User: The target is a DeoR-like helix-turn-helix domain-containing protein from Streptomyces. Its sequence is: MPEQITRRGWLLLAIQGEPGPISTGRAEQLLATTPWSCHRNTARKDLRALHRRGLLRAVEANGRRTYTPTITGGGAG

The starting design, a 68-residue minibinder, is: MSEREVYSEMKELLLELMEAAERKSPEFERVVERLYRFMERIRESGMDAKFMEEVALDFIEYYRRKMQ

Predicted structure:
Amino acid sequence: MPEQITRRGWLLLAIQGEPGPISTGRAEQLLATTPWSCHRNTARKDLRALHRRGLLRAVEANGRRTYTPTITGGGAG
Amino acid sequence: MSEREVYSEMKELLLELMEAAERKSPEFERVVERLYRFMERIRESGMDAKFMEEVALDFIEYYRRKMQ
């Protein structure tokens, strides 16, 4: 129960620390730095969940979907 | 310190906390102290850190129990 919540919270913090929008692949790399046991679909599911809750925006460019935080105390990016 | 750098530092501190908890390290409580001091600095700076603080407090509570 709390592992999914803490993991998604941590991932959202990590995304806000990134210099730009992130891909599923980058989210996988970020989660791989943690002690959590993640499956190959964990990052995709986490990003979709955060997006569904309105915490991320999806950005489409060059056939790639990336994500950026919706609001961080300073405006949209 | 920019907002991006603040988020990156908090992410790293939480990672340190998780790693210390997994090892049952005596460093765990020192990382908790660093987290509290970091959150205080953010609050004093005027940055809206409500989400970040909620995540950090959840981590501390969850991982402190796992240390027991």

Where do they meet?

Model: All structures and binding effects here are computed, not measured. The site is a largely hydrophobic helical face carrying target T6, G9, W10 and L13, flanked by Q16 to P19 on one side and a loop with P35 and W36 on the other. The binder covers it with helix 1, including Y7, K11, L15 and M18, and helix 3, including F51, V55, F59 and Y63.

User: Taking that as the baseline, what do the binder substitutions F51N, Y62I and R64G do?

Model: Predicted affinity rises, and this mutant becomes the baseline. All three sit in helix 3. Y62 reaches only target P2, whereas I62 also meets I5 and T6, suggesting that a branched aliphatic side chain fits well there. N51 gives up most of the phenylalanine's packing on target L12 and L13, and position 64 makes no lasting contact. Binder D58 and Y63 gain packing on target I5 and T6 respectively, while binder M18 loses target T34. No single substitution can take the credit.

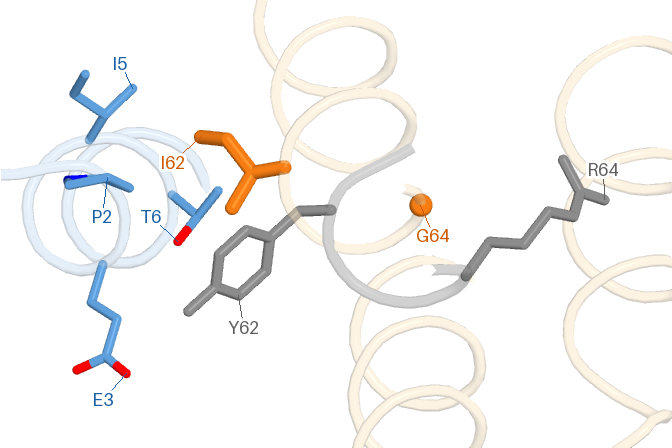
Y62I and R64G near target P2, I5 and T6, with old side chains gray, new ones orange and target residues blue. Throughout, dashed lines are the polar contacts of just the one model drawn; a bond that most other predictions lack is treated as absent in the text.

User: What about I42A and D48N?

Model: The modelled interface improves, so both carry forward. Neither position, in helix 2 and the following loop, holds a contact with the target before or after. Binder N51 settles against target L12, but the contacts otherwise leave the gain unexplained.

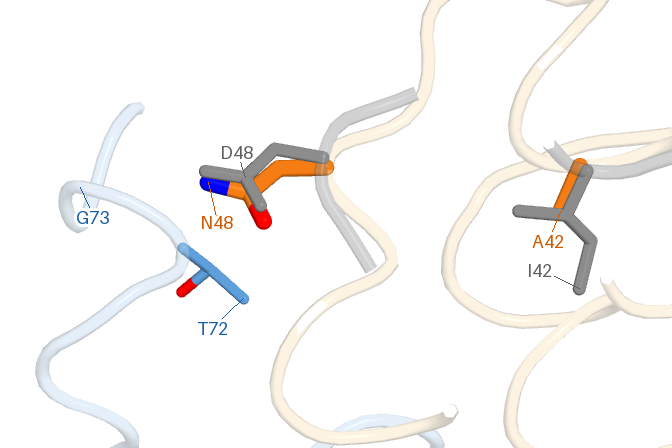
D48N and I42A, shown with target T72 and G73.

User: And S8A, E12S and M18V in helix 1?

Model: The predicted effect is negative, and the baseline stays. M18 rests on target P35 and W36, which valine only grazes, probably because it is too short. A8 loses a faint touch on target G17, and position 12 stays clear of the target, though either could contribute.

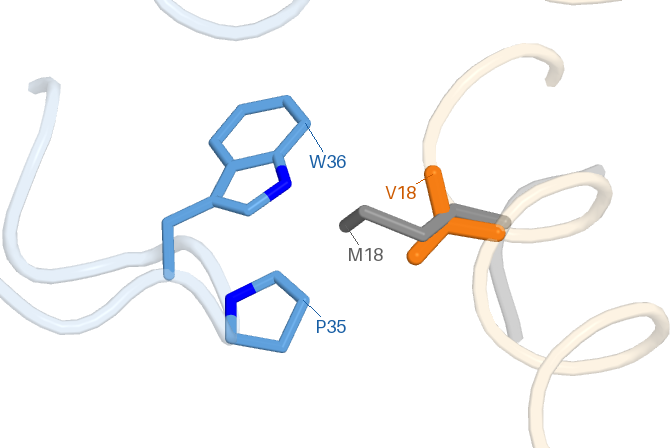
M18V beside target P35 and W36.

User: How do K11M, L15Y and F59L fare?

Model: This mutant is predicted to bind much more weakly. In the baseline, K11 packs against target W10 and A14, L15 against W10, T34 and W36, and F59 against T6, W10 and W36. The mutant has no reliable placement, so its contacts are unknown. Reshaping three neighbours of target W10 at once plausibly spoils the fit around its ring.

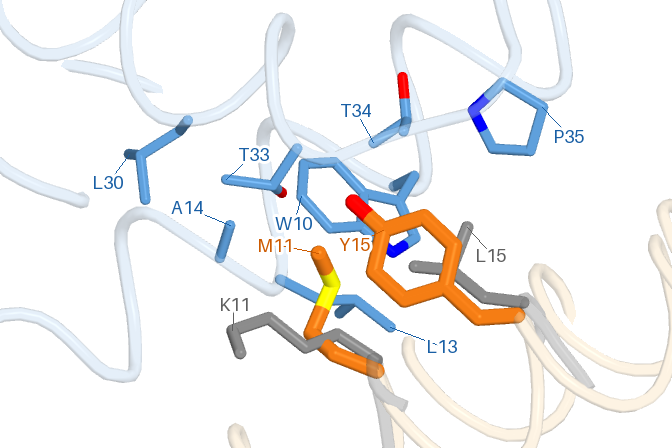
L15Y and K11M laid onto the baseline pose, near target W10, A14, T34 and P35.

User: What happens with L15K and M18K?

Model: Predicted affinity falls steeply, and no dependable binding mode emerges. These helix 1 residues together cover target W10 and the loop around W36. Lysines would put charges against those nonpolar surfaces, where shedding water is likely to be costly.

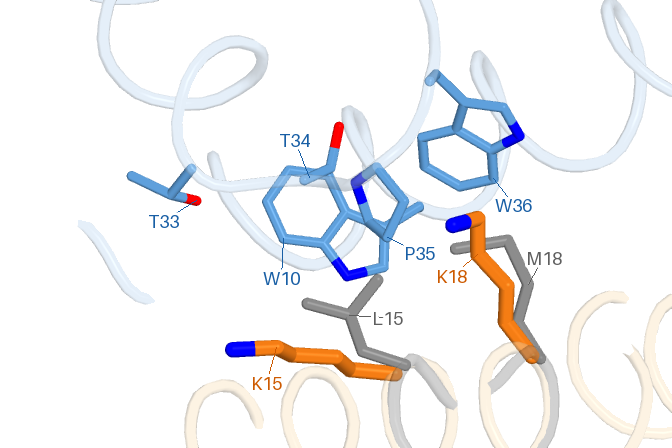
M18K and L15K overlaid on the baseline pose, with target W10, P35 and W36.

User: And Y7Q with K11M?

Model: The modelled interaction gets far weaker, leaving the binder's position uncertain. Y7 normally lies against target L13 and hydrogen-bonds to Q16, while K11 has a backbone hydrogen bond with target W10 besides its packing. Glutamine lacks the aromatic surface and methionine the charge, and either loss might matter.

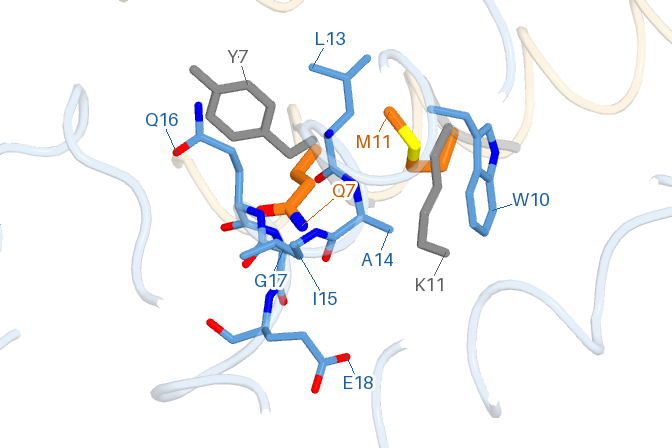
Y7Q and K11M placed on the baseline pose, beside target W10, L13, A14 and Q16.

User: What do K11R, N51M and Y63K do?

Model: The modelled interface deteriorates badly. R11 meets target L13 instead of W10 and A14, and M51 shifts from target L12 to L55. K63 still touches target T6 but lacks the tyrosine's hydrogen bond to W36. Binder R4 also loses its bond to the target E18 backbone. Losing contacts with both tryptophans is a likely cause, and keeping a positive charge at 11 does not preserve the fit in this combination.

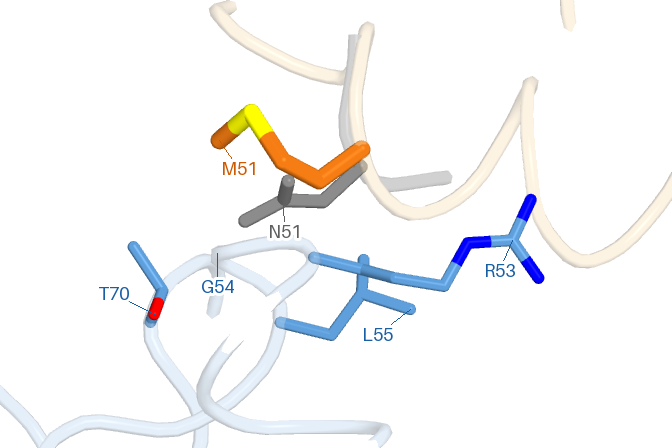
N51M near target G54 and L55, with the old binder laid onto the new pose.

User: How about E3R and M39I?

Model: The design is predicted to bind more tightly and becomes the new baseline. E3, early in helix 1, has no stable contact, but R3 hydrogen-bonds to the backbone of target Q16 and E18. Arginine's reach and hydrogen-bond donors suit the exposed carbonyls at a helix end. Binder Y7, M10 and L15 gain packing on target G17, L13 and P35 respectively, while binder R4 loses its hold on target G17 to P19. Position 39 in helix 2 stays off the interface, although an indirect contribution is possible.

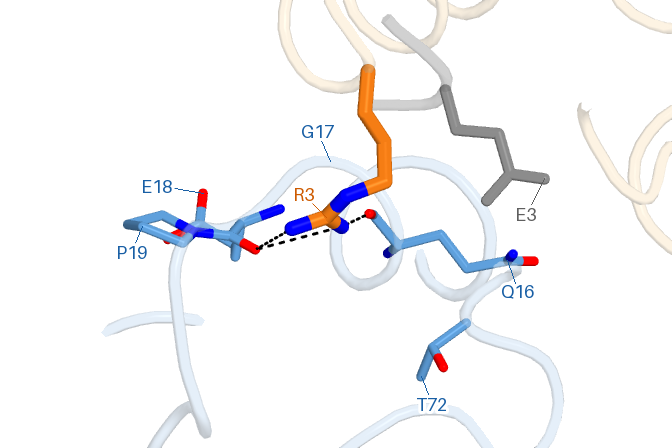
E3R beside target Q16, G17, E18 and P19.

User: What follows from Y7T and N51R?

Model: The predicted effect is strongly negative. In this baseline, both Y7 and N51 hydrogen-bond to target Q16. T7 and R51 keep some packing but neither bond, and T7 does not reach target L13. Binder M52 also leaves L13, and binder N48 leaves target I71. Threonine may be too short, and arginine too long, to partner Q16.

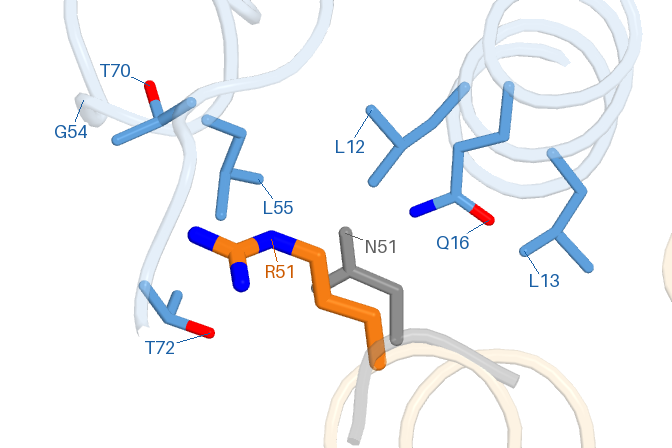
N51R among target L12, L13, Q16 and L55.

User: And L15V with D58Q?

Model: Predicted affinity falls sharply, with no trustworthy arrangement of the complex. L15 spans target W10, P35 and W36, and D58 in helix 3 leans on target I5. Valine is still hydrophobic, but it is shorter and less favourable in a helix, so it may fail to fill that space. D58Q could share the blame.

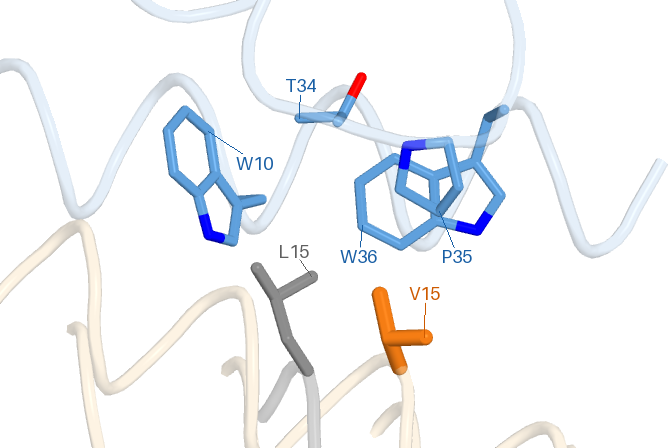
L15V with target W10, T34, P35 and W36.

User: What about F59L and K66Y?

Model: Here the modelled interaction gets much weaker, and the binder cannot be placed with confidence. K66 in helix 3 has no regular target partner, so suspicion falls on F59L. Leucine probably cannot replace a broad ring set against target T6, W10 and W36, though this pair does not isolate it.

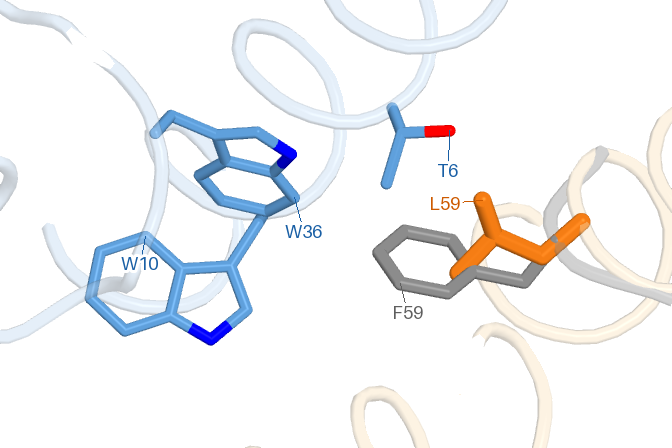
F59L beside target T6, W10 and W36.

User: How do L15I and V55S compare with the baseline?

Model: The mutant is predicted to bind far more weakly, and its docking is unresolved. V55 in helix 3 sits over target G9 and L13. Glycine leaves room for a small nonpolar group, and serine's hydroxyl may be poorly satisfied there. Isoleucine also branches differently from L15, which could upset the fit against the target tryptophans.

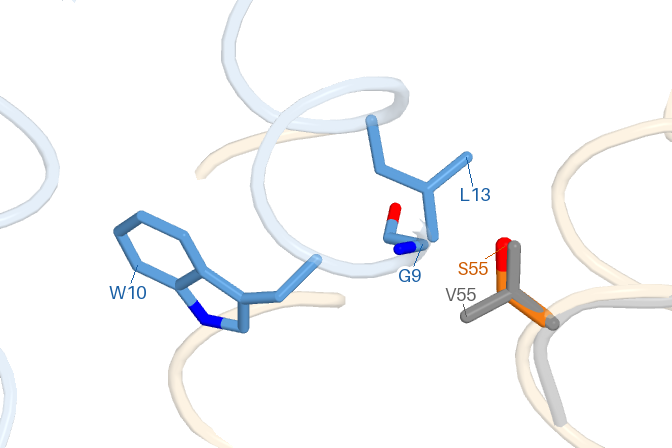
V55S laid onto the baseline pose, facing target G9, W10 and L13.

User: And K11D, V55E and D58L?

Model: The predicted effect is heavily negative, with no credible pose to inspect. Aspartate lacks the long chain that K11 lays along target W10 and A14, and glutamate would crowd a charge against target G9 and L13. Both seem costly. What leucine does in place of D58, beside target I5, cannot be separated out.

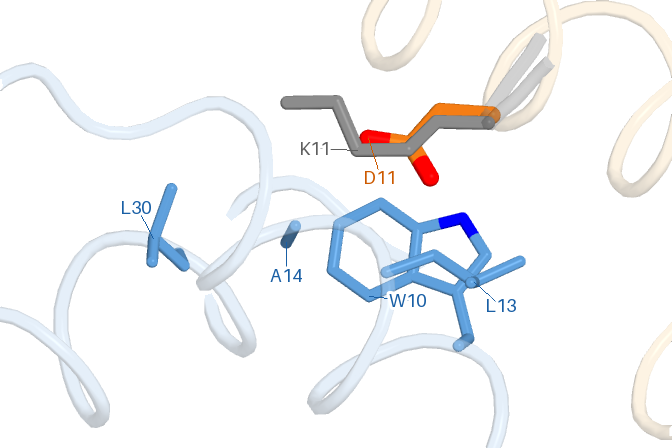
K11D overlaid on the baseline pose, near target W10, L13, A14 and L30.

User: What do R4E and M52Q do?

Model: The modelled interface deteriorates. Position 4 in helix 1 only brushes target G17 either way. Q52 in helix 3 keeps the contact with target L13 and adds a hydrogen bond to Q16. However, binder R3 and Y7 lose their bonds to Q16, despite gaining packing nearby. The new bond may come at the expense of more useful ones.

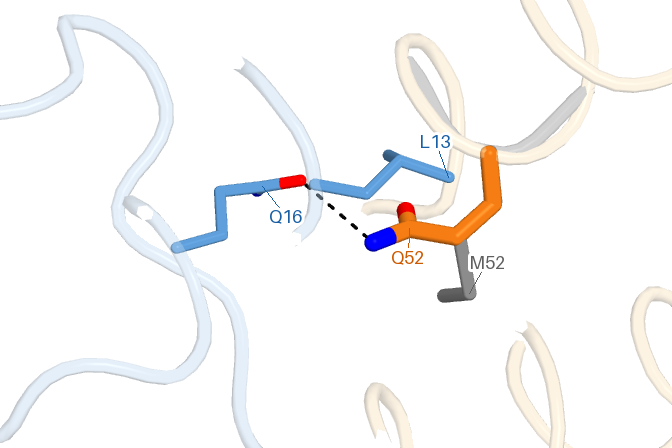
M52Q next to target L13 and Q16.

User: What about D58V with Y63E?

Model: Predicted affinity falls a long way. Y63 hydrogen-bonds to target T6 and W36, whereas E63 merely skims T6. V58 trades packing on target I5 for glancing contacts. Binder L15 and M18 also lose target P35, and binder M52 loses target L13. Glutamate presumably cannot stand in for a hydroxyl held out on a rigid ring.

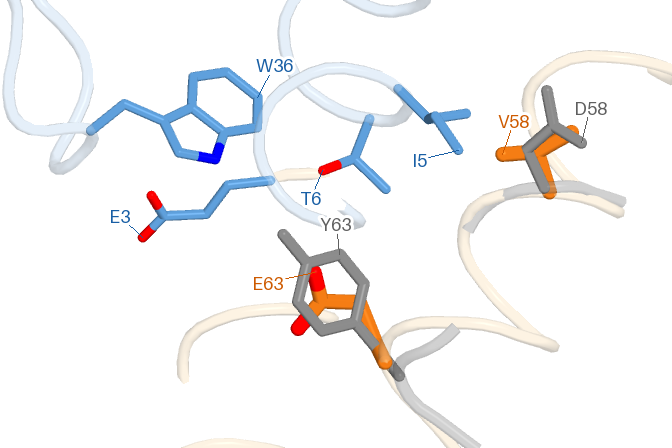
Y63E and D58V with target I5, T6 and W36.

User: And N51I with F59S?

Model: The modelled interaction gets dramatically weaker, and no convincing complex forms. Isoleucine's side chain cannot make N51's hydrogen bond to target Q16, and serine would leave the space by target W10 and W36 largely empty. This agrees with both F59L mutants, though each has other substitutions too.

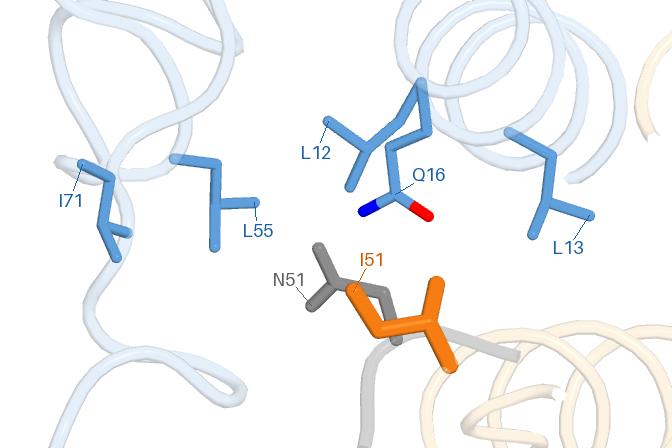
N51I among target L12, Q16, L55 and I71.

User: Which design is best overall, and what does this target want?

Model: The best carries E3R, M39I, I42A, D48N, F51N, Y62I and R64G, and is predicted to bind far more tightly than the start, with a confidently modelled interface. Its sequence is: MSRREVYSEMKELLLELMEAAERKSPEFERVVERLYRFIERARESGMNAKNMEEVALDFIEIYGRKMQ

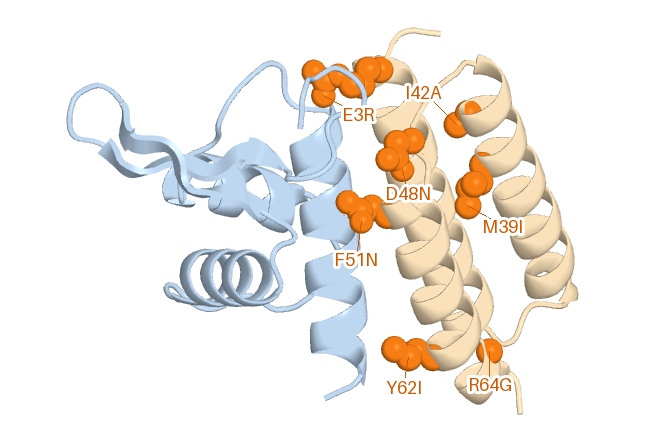
The whole final complex, with the target pale blue, the binder pale orange and side chains that differ from the start as orange spheres.

Because substitutions come in groups, preferences at single positions are inferences. The predictions favor a close nonpolar fit around target W10, L13, P35 and W36. On the binder, that means an aromatic F59, leucines at 14 and 15, a small hydrophobic V55, methionines at 10, 18 and 52, and lysine's long chain at 11. A branched I62 suits target P2, I5 and T6.

Around that core, they favor well-placed hydrogen bonds: from binder R3 to the backbone of target Q16 and E18, from Y7 and N51 to target Q16, and from Y63 to target T6 and W36. They argue against charges at binder 15, 18, 55 or 63, shorter side chains at 15 or 18, replacing K11, removing the rings at 7, 59 or 63, and adding a hydrogen bond that displaces existing ones.